Target, a Rhizobium Rap1a immunity protein domain-containing protein: MRVAGLVLTCLAMMTTTASAARADGMTVADFLAESHVNPKFLAAIGGAADGVRTMNVYLEVTRKQQKSFCIPPDLGLVPEQTREIAERYLRTHPDDAAKPSGLYALVVIYAYADAFPCRQARHRSERP

Starting binder, a 112-residue nanobody: EVQLVESGGGLVQAGGSLRLSCVASGIIDDNSIMAWYRQPPGNERDWVATIISRSTSYADSVKGRFTVSRDNAKNTLYLQMNSLEPEDTATYYCWDFDYGIWGQGTLVTVSS

The site combined a target loop around P72–V78, a helix carrying Q81, E84, I85, R88 and R91, and an arginine-rich stretch beyond F116. Numbering is sequential along each chain, not an antibody scheme. Every structure and outcome here was computed, and none was checked by experiment.

The first mutant was I33P/F97L. The binder's I33, in CDR1, lay against the target's R88 and F116, while F97, in CDR3, covered P72, L75 and F116. Versus the starting design, it was predicted to bind far worse. Proline only grazed R88, and leucine touched A115 and F116 instead of the loop, so thinner packing may have been responsible.

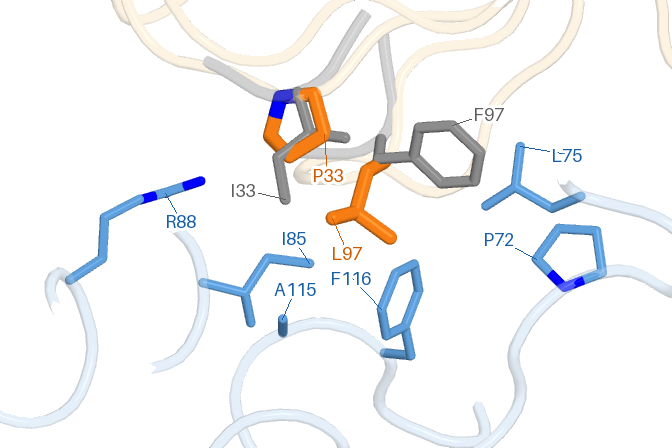
F97L and I33P, with old side chains gray, new ones orange, and target residues including P72, L75, R88 and F116 blue. In every panel, a dashed line is a polar contact in that particular model; some don't hold up in repeat predictions, and the text doesn't count them.

N31D/F97Y changed the same phenylalanine and CDR1's N31, which hydrogen-bonded to the target's R88 and R91. Modelled binding was much weaker. D31 formed a salt bridge with R91, but Y97 left L75 and hydrogen-bonded to the backbone of C70, and the pose shifted. That rearrangement perhaps outweighed the new charge pair.

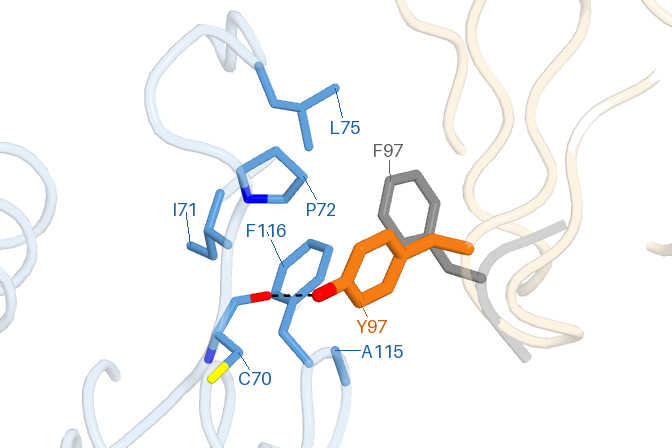
F97Y beside the target's C70, P72, L75 and F116.

T56W/D98Y replaced CDR2's T56, which brushed the target's V78 and Q81, and CDR3's D98, which had a salt bridge to R88 and a backbone hydrogen bond to R119. Together, the edits appeared strongly unfavorable in the prediction. No reliable pose emerged, plausibly because of the lost charge or added bulk.

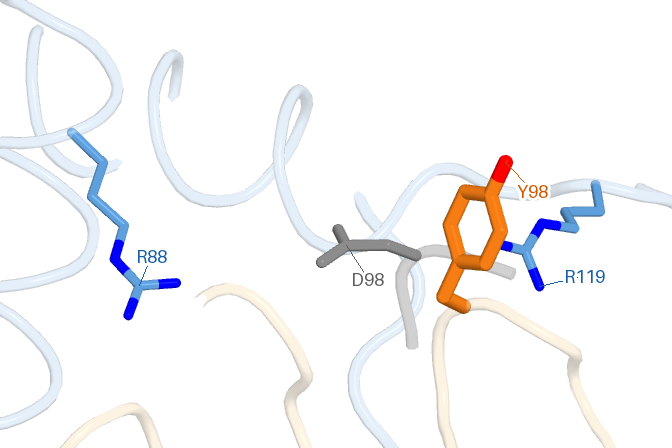
D98Y near the target's R88 and R119.

I33V trimmed one carbon from the side chain touching the target's R88 and F116. The mutant was expected to lose a great deal of affinity. Valine kept F116 but missed R88, suggesting that reach mattered in this pose.

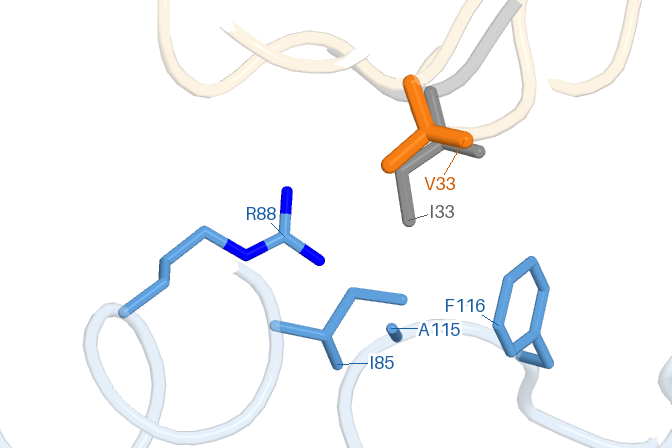
I33V with the target's I85, R88, A115 and F116.

S53H/G100H altered CDR2's S53, resting on the target's E84, and CDR3's G100, in marginal contact with R119 and S125. It was predicted to bind about as well as the start, which remained the working design. The histidines hydrogen-bonded to E84 and R119 respectively, but such polar contacts may merely have replaced bonds to water.

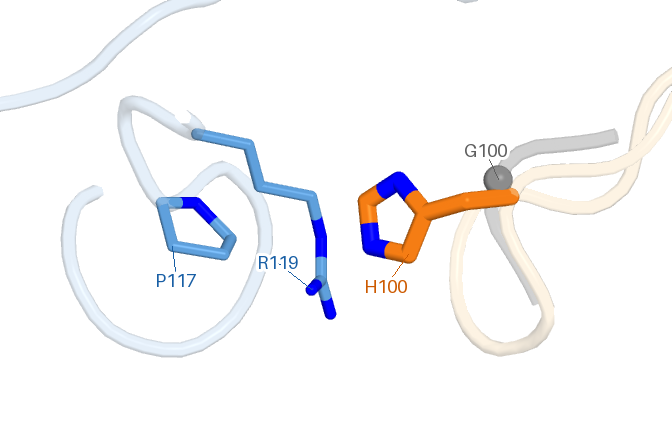
G100H beside the target's P117 and R119.

S32D/F97G changed CDR1's S32, which had no steady partner, and removed the ring covering the target's P72, L75 and F116. Computed binding was stronger, and this became the working design. The pose shifted: D32 paired with R127, while the binder's framework Y37 packed on L75 and hydrogen-bonded to the backbone of P73 and L75. Glycine may have made room for this fit, though the aspartate could also explain the gain.

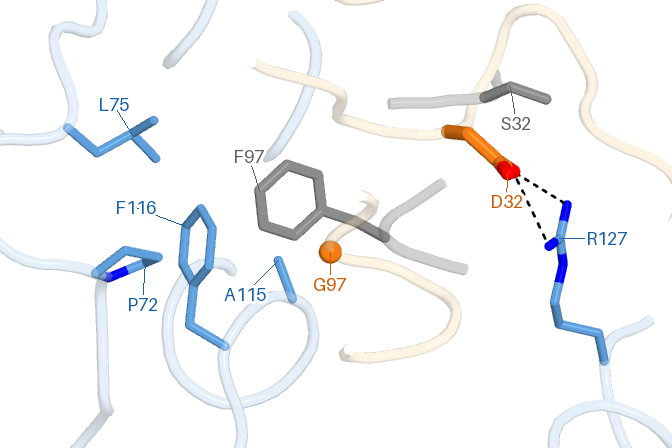
F97G and S32D with the target's P72, L75, F116 and R127.

N31E/S55I replaced two residues that now hydrogen-bonded through their backbones, N31 to the target's R88 and CDR2's S55 to Q81. The pair appeared to favor binding in the model and was carried forward. Both bonds survived. E31 added packing on R88 and a salt bridge to R91, and I55 packed on E80 and Q81. Both longer side chains probably reached the helix better, but neither was tested alone.

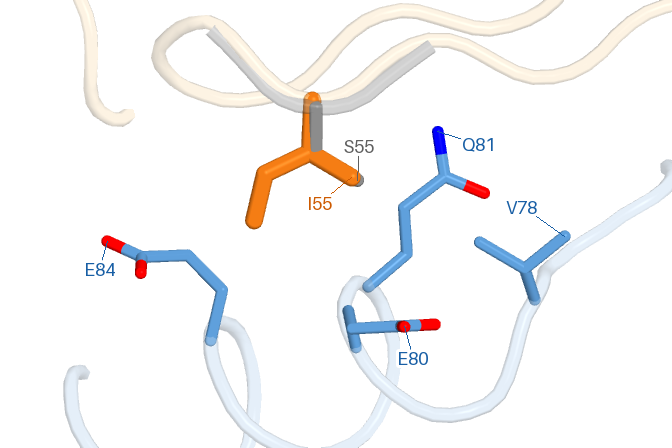
S55I among the target's V78, E80, Q81 and E84.

Y99S removed a CDR3 ring lying against the target's R124. The mutant was expected to roughly keep the working design's affinity and was not adopted. S99 and its neighbor D98 gained backbone hydrogen bonds to R119, possibly offsetting the lost packing.

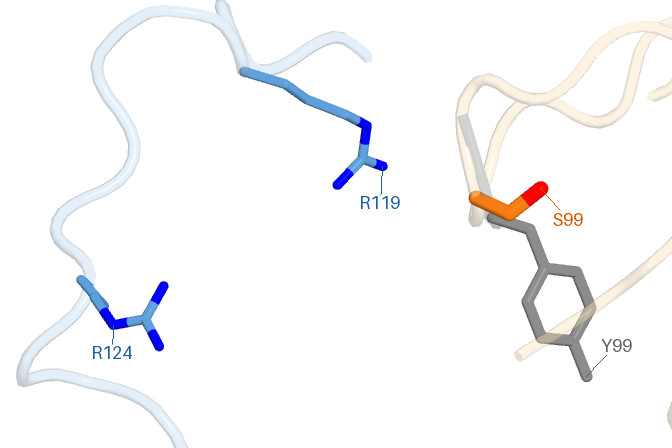
Y99S near the target's R119 and R124.

I33V was then tried on the current background, where the isoleucine touched the target's I85 and F116. Versus the working design, it was predicted to bind better, and it was kept. Valine held both contacts, while the binder's E31 gained a salt bridge to R124 and D32 engaged H123. With position 33 no longer packing on R88, the smaller residue may have let CDR1 settle differently. The same edit had opposite effects in the two backgrounds.

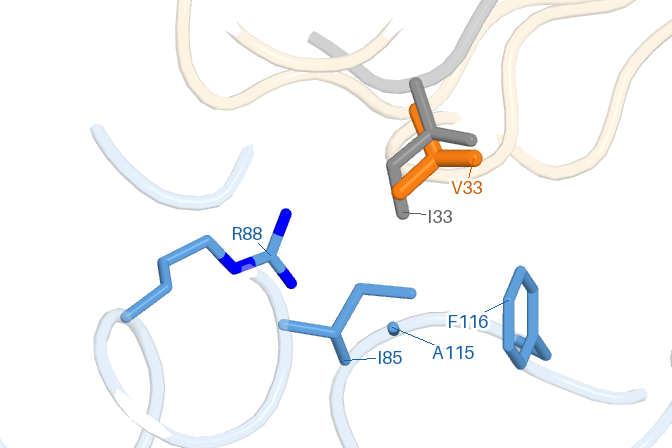
I33V alongside the target's I85, R88, A115 and F116.

T50E/I52N changed two CDR2 residues. T50 packed on the target's L75 and hydrogen-bonded to G76 and Q81, while I52 lay across Q81, E84 and I85. Computed binding was far weaker, with no dependable pose. Putting a charge in a snug position and making its hydrophobic neighbor polar could each have been costly.

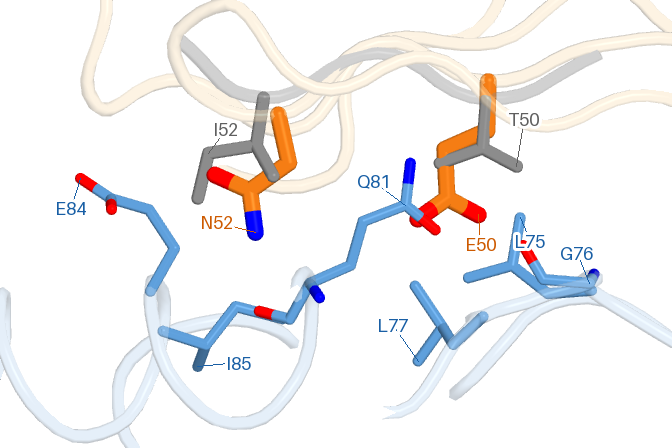
T50E and I52N, overlaid on the earlier pose, with the target's L75, G76, Q81, E84 and I85.

E31N/Y99N replaced the glutamate bridging the target's R91 and R124, and the tyrosine now packed on H123 and backbone-bonded to A121. In the model, the pair disfavored binding. N31 retained R88 but neither salt bridge, N99 hardly reached R119, and the binder's D29 lost R124. Since Y99S had been tolerated, the lost charge seemed the likelier cause, although the background had changed.

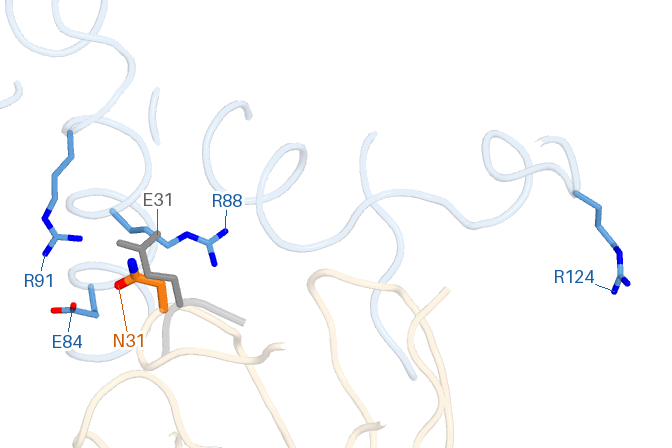
E31N with the target's E84, R88, R91 and R124.

G97F/D98Y restored a ring where glycine skimmed the target's A115 and P117, and replaced the aspartate now bridging R88 and R124. A large loss of affinity was predicted. F97 packed on F116, P117 and Q120, and Y98 on R124 and R127, but the pose moved and E31 lost both salt bridges. The new contacts apparently could not replace the earlier charge network.

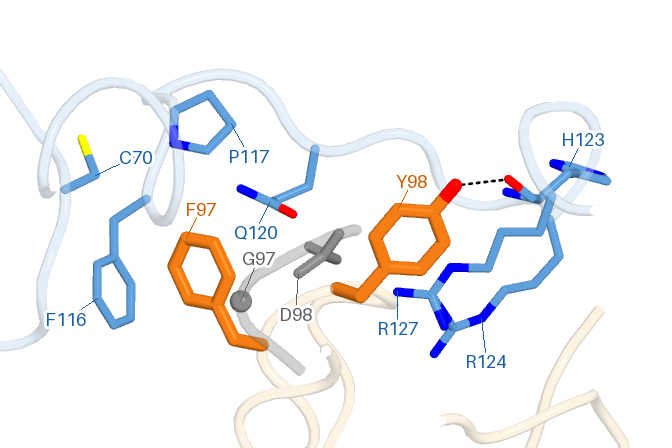
D98Y and G97F with the target's F116, P117, Q120, R124 and R127.

D29N/A35Y changed two CDR1 residues: D29, paired with the target's R124, and A35, just within reach of L75. Versus the working design, it was predicted to bind far worse. The model found no convincing pose, perhaps because a salt bridge was removed or tyrosine crowded the loop.

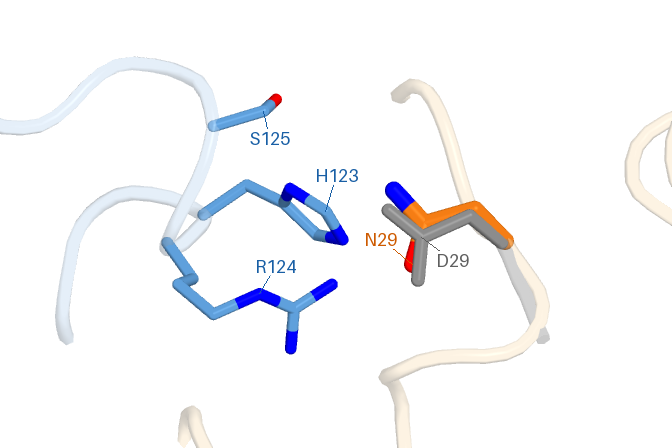
D29N, overlaid on the earlier pose, near the target's H123, R124 and S125.

I52Y/I101Q replaced the isoleucine on the target's Q81, E84 and I85, and a CDR3 isoleucine touching Q120. Modelled binding was much weaker. Y52 lost Q81 and reached R88, Q101 only brushed R119, and the binder's E31 and D32 lost R91 and H123 respectively. The larger ring may have disturbed CDR1, though the lost Q120 contact could also have mattered.

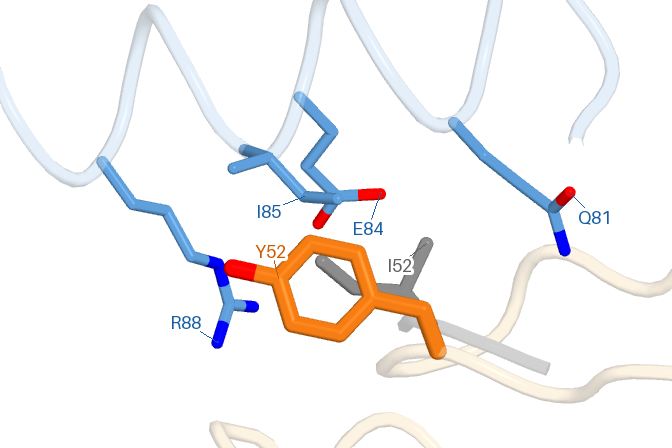
I52Y against the target's Q81, E84, I85 and R88.

T50R/S53N changed the threonine nestled among the target's L75, G76 and Q81, and the serine on E84. The combination appeared strongly unfavorable in the prediction and gave no trustworthy pose. Position 53 had earlier tolerated histidine, so suspicion fell on arginine, which like glutamate was probably too long and charged for position 50.

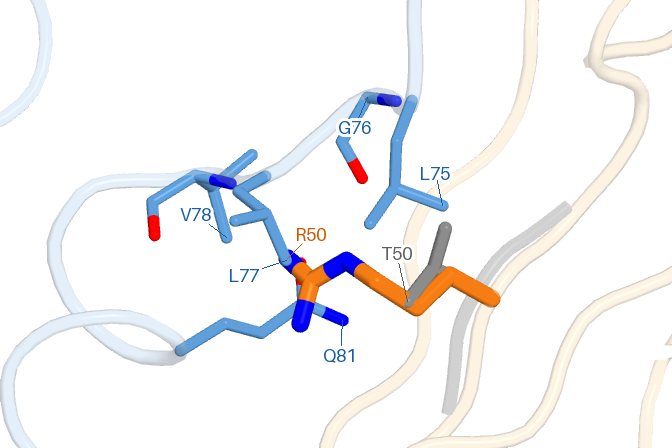
T50R, overlaid on the earlier pose, with the target's L75, G76, V78 and Q81.

D29E/V33N lengthened the acid paired with the target's R124 and replaced the valine on I85 and F116. The mutant was expected to lose affinity. E29 made only glancing contact with R124 and R127, and N33 hydrogen-bonded to R88 but left I85. The binder's E31 also lost R124, suggesting that placement mattered as well as charge.

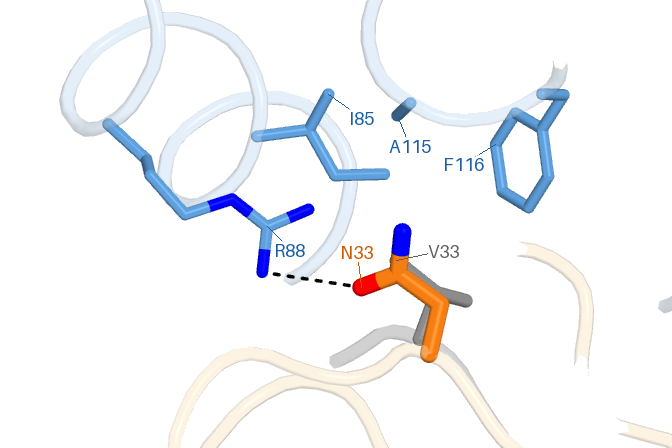
V33N with the target's I85, R88, A115 and F116.

The best design was therefore N31E/S32D/I33V/S55I/F97G, with a confidently modelled interface and predicted binding far better than the start: EVQLVESGGGLVQAGGSLRLSCVASGIIDDEDVMAWYRQPPGNERDWVATIISRITSYADSVKGRFTVSRDNAKNTLYLQMNSLEPEDTATYYCWDGDYGIWGQGTLVTVSS

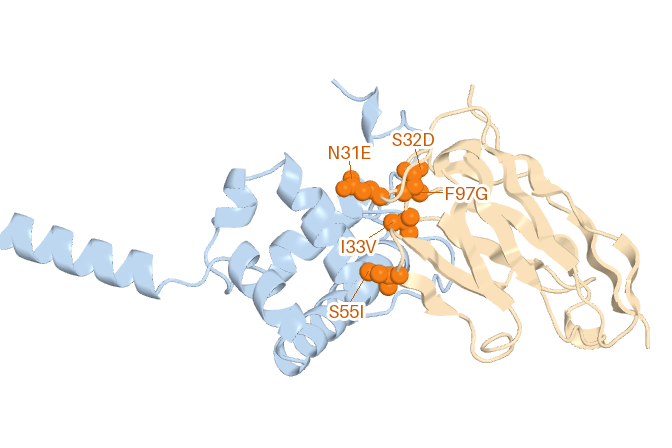
The final complex, with the target pale blue, the binder pale orange and the changed side chains as orange spheres.

Against this target, the predictions favored acids at binder positions 29, 31, 32 and 98, facing the target's R88, R91 and R124. They favored compact hydrophobic residues on the helix: valine at 33 against I85 and F116 in the final pose, and isoleucines at 52 and 55 around Q81 and E84. The binder's T50 and S57 supplied small hydrogen-bonding groups for G76 and Q81, while its Y37, W47 and W95 covered the target's P72–G76 loop, with glycine at 97.

The predictions disfavored mutants with long charged residues at 50, tyrosine at 35, 52 or 98, asparagine at 33 or 52, or neutralized CDR1 acids. All of those came from paired edits, so the individual blame remained uncertain.